# Design review: a helical minibinder for a bacterial PilZ domain-containing protein

The target was a PilZ domain-containing protein from Bacteria; domains of this family are best known as receptors for the signalling molecule cyclic di-GMP. The binder was a 64-residue minibinder with three helices.

Target sequence: MSKKHTFTAMIQDVSAGGAFVEIPFDVEKAFGEKRPKVKATFEGVPYRGILSRMGTENHILIVLKNIREQIGKSAGDTIKVTVELDTEPRILELPKELIKELKKDKIAKTFFDTLSYSHQREYVLWINEAKKEETRLKTCYENN

Starting binder sequence: MESLPDLLKRIFKRILLRIVKRMGERASPEERAFLAQAEEMLGDPSFSPPDFDVVISYLRNLSR

In silico complex, binder last:
């Protein structure tokens, strides 16, 4: 059972121009996943994202530029954050790249199918996040 | 004979590496530096599932 967590956190910069907040509680204990999909608010503004570590002890949540602009806050500012597990239906759509590779290797397919929904979701999210970033990069180039 | 978890890990590394290499074909020199870190991590034999979060973080920073 997921519960809503409310806390304040300071917006921090990364050297590449991004921003994030640290999650002050044990995410894996609270949500049972290493990279949970969450419904969050930043100063009441809704955002759906993924909690992850960036080589850090605590999980982090990215605070997108357009959200920072909408709430009128920047790095160094403290904001009110809420986070709860995003409990969308547990139908897991596999990316085509994964389907293609698993068709080639029945042993891998069988093992993947024995994994819990949570573990399967981690693999799927890694691929989908990489594809999302690839699309973002291509869109940037096409507009230039 | 590799273990079942290692077999699955190898498959995921291959998928992620393909994506990273496609991004690199049209990346700027600055973006290539981030992608090179991601490729190095994916090529490391000791690379494990928790390390995938680090790769995703590098890729996410490219899109900022």
């Amino acid at each position: 059972m997921s519960k809503k967590h409310t806390f304040t956190a300071m917006i921090q910069d990364v050297s590449a121009g991004g921003a994030f907040v640290e999650i002050p509680f044990d995410v894996e204990k609270a949500f049972g996943e290493k990279r949970p999909k969450v419904k969050a608010t930043f100063e009441g503004v809704p955002y759906r994202g993924i909690l992850s570590r960036m080589g850090t002890e605590n999980h982090i949540l990215i605070v997108l530029k357009n959200i920072r602009e909408q709430i009128g806050k920047s790095a160094g500012d403290t904001i009110k954050v809420t986070v709860e597990l995003d409990t969308e239906p547990r139908i897991l759509e596999l990316p085509k790249e994964l389907i293609k590779e698993l068709k080639k290797d029945k042993i891998a397919k069988t093992f993947f199918d024995t994994l819990s929904y949570s573990h399967q979701r981690e693999y799927v999210l890694w691929i989908n996040e990489a594809k999302k970033e690839e699309t973002r990069l291509k869109t940037c180039y096409e507009n230039n | 004979m590799e273990s079942l978890p290692d077999l699955l890990k190898r498959i995921f590394k291959r998928i992620l590496l393909r994506i990273v290499k496609r991004m690199g074909e049209r990346a700027s020199p600055e973006e290539r530096a981030f992608l090179a870190q991601a490729e190095e991590m994916l090529g490391d034999p000791s690379f494990s599932p928790p390390d995938f979060d680090v790769v995703i973080s590098y890729l996410r920073n490219l899109s900022r």

The site lay mostly on two stretches of target helix, E97 to F112 and Y123 to Y141. They offered hydrophobic and aromatic surface (L98, F111, F112, Y123, W126, I127, A130, L137) interspersed with acidic residues (E101, E129, E133, E134). R35 and M54, in loops, bordered it. Helix 1 of the binder ran along much of this surface, and helix 3 covered the area around W126.

Structures and binding outcomes alike were computed by a prediction model; nothing was measured in the lab. Each variant was compared with the incumbent, the best design so far, and the starting design was the first to hold that place.

## 1. F12→M

F12, on helix 1 of the binder, packed against L98, Y123 and I127 of the target. The change replaced its aromatic ring with methionine's flexible, unbranched chain.

The variant scored far above the incumbent and took its place. M12 kept Y123 and I127, gave up L98 and gained W126. A likely reason is that a slimmer, still hydrophobic side chain suited this greasy patch better than a rigid ring.

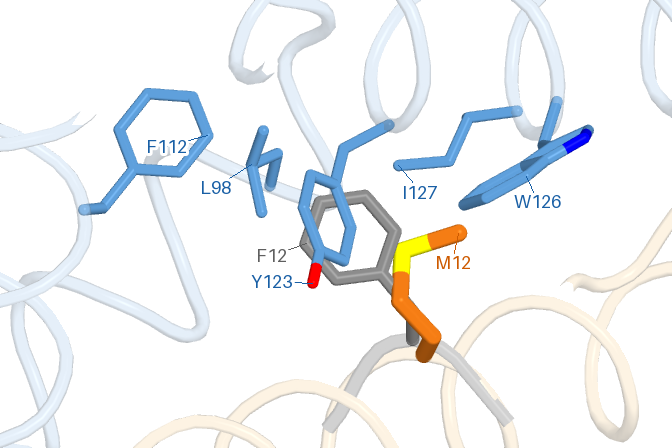
Close-up of F12→M, with the old side chain gray, the new one orange and target residues L98, F112, Y123, W126 and I127 blue. Each close-up shows one of several predicted models, with close polar atoms joined by dashes; the text counts only contacts that most of the models share.

## 2. I56→H

I56 sat on helix 3, where it packed on the target's W126, E129 and A130. The change put a polar imidazole ring in place of a branched aliphatic chain.

This was predicted to destabilize the complex severely, so M12 was carried forward with I56 intact. The model could not place H56 with confidence, leaving no dependable contact to describe. The loss probably reflects a polar group replacing a hydrophobic one beside W126.

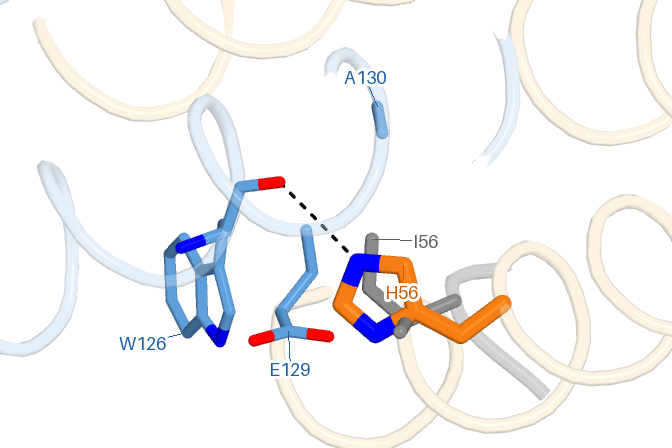
Close-up of I56→H near target residues W126, E129 and A130.

## 3. L16→V

L16, one helical turn after M12, only grazed W126, I127 and A130 of the target. Valine kept the hydrophobic character but shortened the side chain.

The variant scored below the incumbent, a clear loss though not one of the largest, and L16 stayed. V16 made no steady contact with the target, and the neighboring M12 no longer packed on W126. Valine was probably too small to reach this surface.

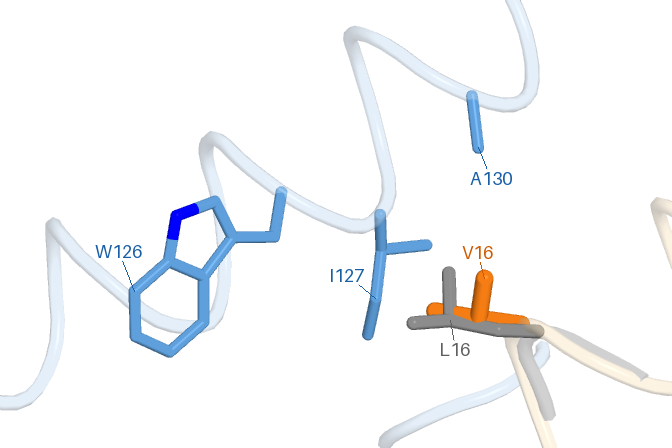
Close-up of L16→V near target residues W126, I127 and A130.

## 4. E31→Y

E31, on helix 2, lay at the edge of the interface, with only marginal contact to the target's L137. The change exchanged a negative charge for a large aromatic side chain.

The complex was predicted to be far less stable, and the incumbent kept E31. Y31 still had only marginal contact with L137, so the contacts do not explain so large a drop.

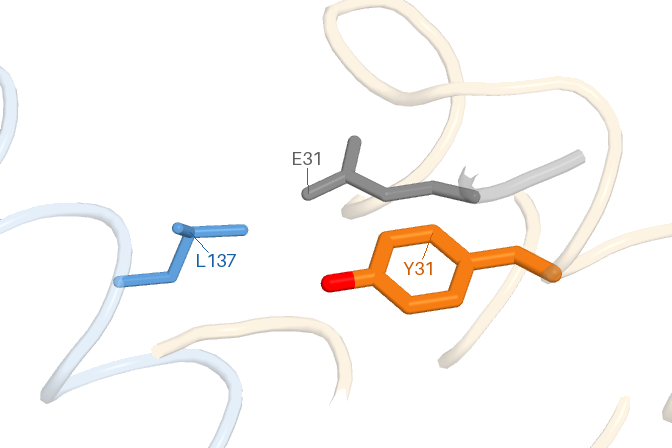
Close-up of E31→Y near target residue L137, with the old binder laid onto the new pose.

## 5. I11→Y

I11, on helix 1, packed on E101 of the target. Tyrosine brought a bulkier, aromatic side chain with a polar hydroxyl.

The variant scored far below the incumbent, which therefore retained I11. The model gave no reliable position for Y11. The extra bulk may have been hard to accommodate here, although without a trustworthy pose that remains a guess.

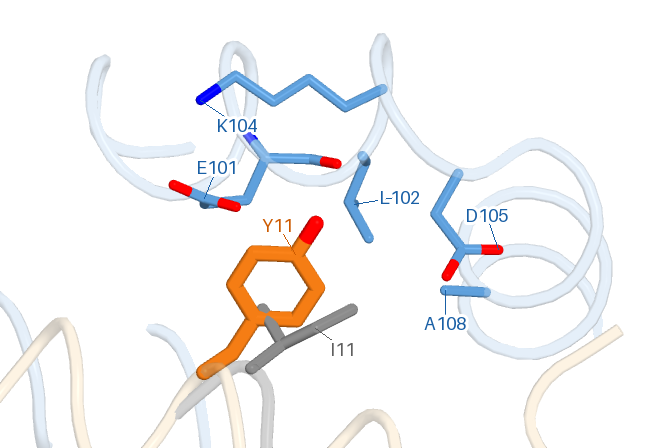
Close-up of I11→Y near target residues E101, L102, K104, D105 and A108, with the variant laid onto the earlier design's pose.

## 6. D53→I

D53, on helix 3, formed a salt bridge with the target's R35 and a hydrogen bond to W126. Isoleucine could offer only hydrophobic contact.

The prediction was strongly unfavorable, and D53 remained in the incumbent. I53 packed on W126 and E129, but the binder's pose shifted: F52 and I56 lost their packing on W126, and L59 lost A130. New contacts elsewhere, including P50 on W126 and a salt bridge from R60 to E133, did not make up for this. Loss of the charge paired with R35 is the likeliest cause.

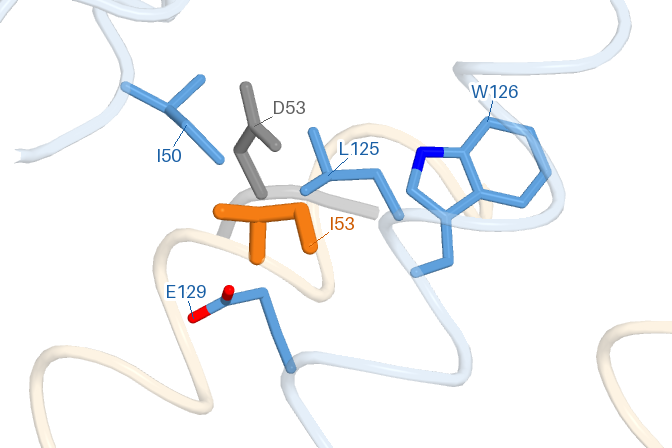
Close-up of D53→I near target residues I50, L125, W126 and E129, with the old binder laid onto the new pose.

## 7. L16→F

Position 16 came up again, with L16 still only grazing W126, I127 and A130. Phenylalanine made the side chain larger and aromatic.

The variant scored above the incumbent and replaced it, so F16 joined M12. F16 packed firmly on all three target residues, and the binder's R60 gained a salt bridge with E133. Together with the earlier valine result, this suggests that the position had room for a larger hydrophobic side chain.

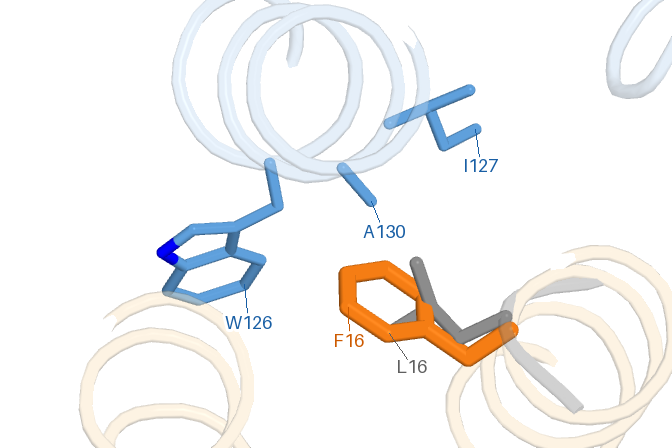
Close-up of L16→F near target residues W126, I127 and A130.

## 8. I56→N

In the new incumbent, I56 packed on the target's W126 and E129. Asparagine is smaller than histidine but also polar.

The complex was again predicted to be much weaker, and I56 was kept. N56 was placed this time: its side chain hydrogen-bonded to the backbone of W126 and packed on E129 and A130. Even so, the variant fell far short, and R60 lost its salt bridge with E133. One hydrogen bond probably could not repay the hydrophobic contact given up.

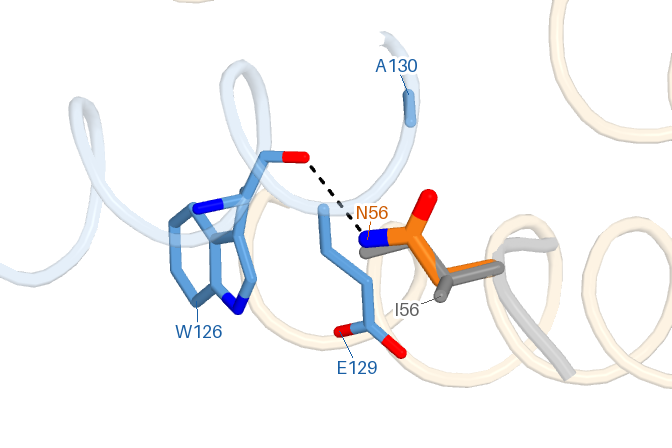
Close-up of I56→N near target residues W126, E129 and A130.

## 9. R26→Y

R26, near the end of helix 1, packed on the target's Y141 and made a hydrogen bond to it through its backbone. The change replaced a long, positively charged side chain with an aromatic one.

The variant scored level with the incumbent, so R26 stayed for the time being. Y26 packed on L137, K138 and Y141, a broader contact than before. Against that, E31 lost a hydrogen bond to Y141, and the backbone of L62 lost one to R136. These gains and losses may have roughly cancelled.

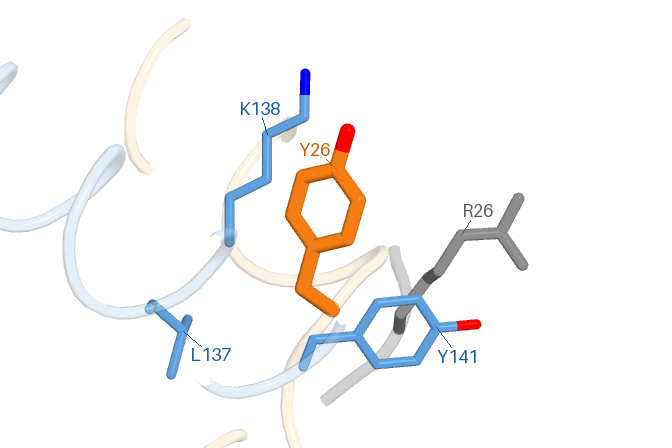
Close-up of R26→Y near target residues L137, K138 and Y141.

## 10. L4→Y + R18→W

Two changes on helix 1 came together. L4, near its start, packed on the target's F111. R18 formed a salt bridge with E101 while lying close to K104, a residue of like charge.

The pair was predicted to destabilize the complex badly, and neither change was carried forward. Y4 still packed on F111, but W18 found no steady contact, the pose shifted, and the backbone of L62 lost its hydrogen bond to R136. An uncharged tryptophan could not replace the salt bridge, but this variant alone cannot show which change did the damage.

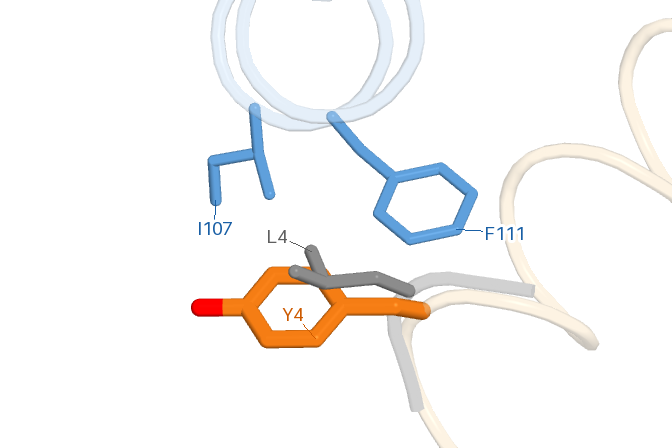
Close-up of L4→Y from the paired variant, near target residues I107 and F111, with the old binder laid onto the new pose.

## 11. L4→P + R26→Y

Here L4, still packed on F111, became proline, while R26, in contact with Y141, became tyrosine once more.

The variant scored above the incumbent and became the new one, now carrying P4, M12, F16 and Y26. P4 packed on I107 as well as F111, and Y26 again covered L137, K138 and Y141. L7 lost contacts with D105 and A108, and E31 lost its hydrogen bond to Y141. Since R26→Y alone had been neutral, the gain probably came from P4 or from the pair acting together; P4 was never tested alone.

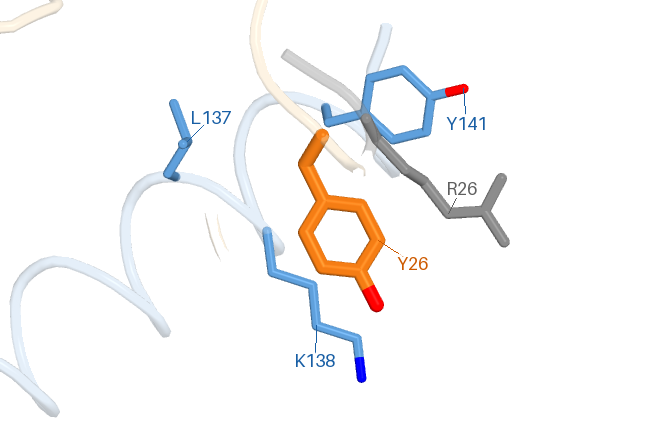
Close-up of R26→Y from the paired variant, near target residues L137, K138 and Y141, with the old binder laid onto the new pose.

## 12. D53→N + I56→F

Both changes fell on helix 3. D53 held its salt bridge with R35 and also contacted W126 through a hydrogen bond and packing. I56 packed on W126 and E129.

The variant scored far below the incumbent, so D53 and I56 both stayed. N53 lost the salt bridge and only skimmed W126. F56 moved onto A130 and E133, leaving W126, and R60 lost its salt bridge with E129. Asparagine lacks the charge needed to pair with R35, which probably contributed, but the two effects cannot be separated.

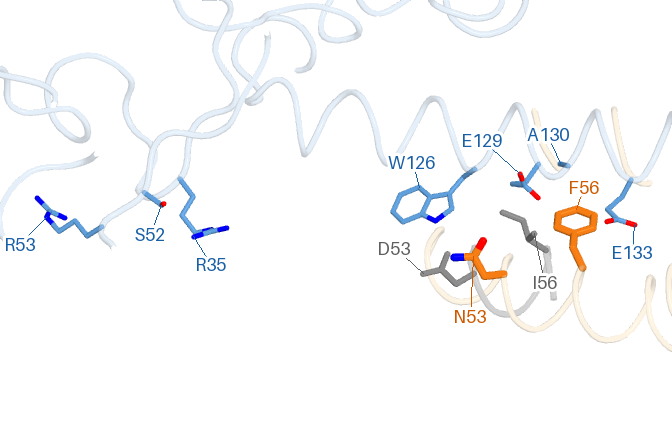
Close-up of D53→N and I56→F near target residues R35, S52, R53, W126, E129, A130 and E133.

## 13. L7→H

L7, on helix 1, packed on the target's I107. Histidine introduced a polar ring close to the acidic D105.

The outcome was essentially unchanged, and the incumbent kept L7. H7 formed a hydrogen bond to D105 and packed on D105, I107 and A108. R10 gained a salt bridge with D105, and I11 reached L102 and D105, while the backbone of L59 lost a hydrogen bond to R136. On contacts alone a gain might have been expected; they do not explain why none appeared.

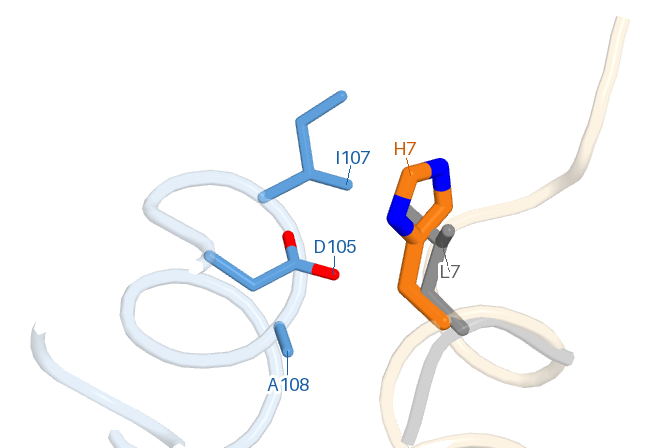
Close-up of L7→H near target residues D105, I107 and A108.

## 14. S57→D + R60→K

These two changes lay on helix 3. S57 packed on the target's M54. R60 formed salt bridges with E129 and E133, packed on E133, and hydrogen-bonded to R136 through its backbone.

The pair scored about even with the incumbent, which was left as it was. D57 packed on I62 instead of M54. K60 kept the salt bridge with E129 and the packing on E133, but lost the other salt bridge and the backbone hydrogen bond. Keeping a positive charge at position 60 may have limited the cost, though the separate effects are unknown.

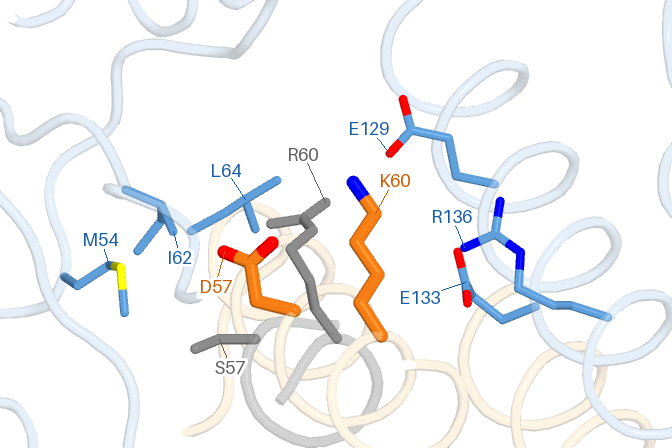
Close-up of S57→D and R60→K near target residues M54, I62, L64, E129, E133 and R136.

## 15. R18→N

R18 still paired with E101 and still lay near K104. Asparagine is shorter and uncharged.

Predicted binding was about the same, and R18 remained. N18 made no steady contact with the target. Losing an attraction to E101 while also relieving a repulsion from K104 may explain the even result.

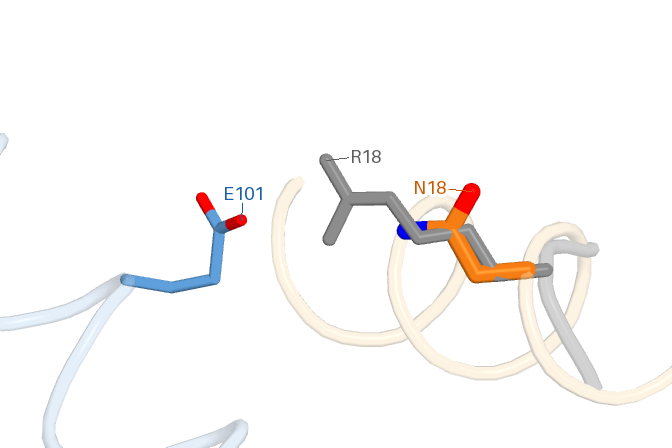
Close-up of R18→N near target residue E101.

## 16. F52→E

F52, on helix 3, packed its aromatic ring on the target's W126. Glutamate replaced that ring with a negatively charged chain.

The variant was predicted to destabilize the complex greatly, and F52 was retained. E52 still touched W126, but P49 no longer did, and the backbone of L59 lost its hydrogen bond to R136. A charged side chain was probably a poor substitute for an aromatic one against tryptophan.

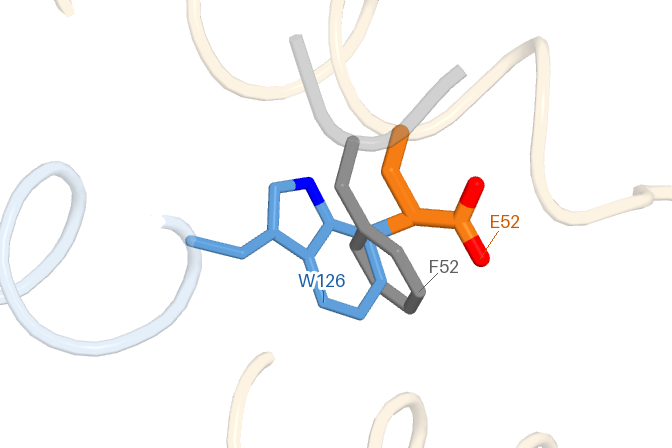
Close-up of F52→E near target residue W126.

The best design overall was therefore the variant from trial 11, with L4→P, F12→M, L16→F and R26→Y. It scored far above the starting design.

Final binder sequence: MESPPDLLKRIMKRIFLRIVKRMGEYASPEERAFLAQAEEMLGDPSFSPPDFDVVISYLRNLSR

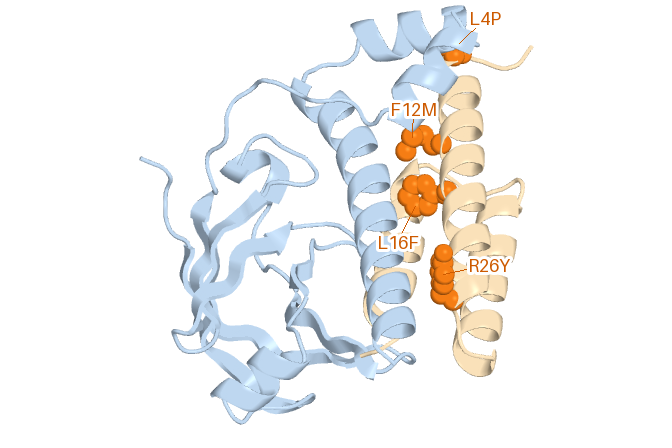
The whole final complex, with the target pale blue, the binder pale orange and the side chains that differ from the start shown as orange spheres.

## What this target wants from a binder

The predictions favored a hydrophobic binder surface around the target's W126. At position 12, methionine was preferred to phenylalanine. At position 16, preference rose with size from valine to leucine to phenylalanine. Position 56 favored isoleucine: histidine and asparagine each cost a great deal, and phenylalanine also failed, though only alongside D53→N. Position 52 favored phenylalanine over glutamate.

Charge mattered at position 53, where aspartate faced R35. Isoleucine there was strongly disfavored, and asparagine fared badly in its pair. By contrast, the salt bridge from R18 to E101 appeared dispensable, since asparagine cost little.

At the ends of helix 1, proline at position 4 and tyrosine at position 26 were favored together, while tyrosine at 26 alone was neutral. Position 7 tolerated histidine, and positions 57 and 60 tolerated their paired changes. Tyrosine was best avoided at positions 11 and 31, although the reason at 31 remains unclear.

R14, I15, I19, R22 and M23 also contacted the target but were never varied, so their importance is still open.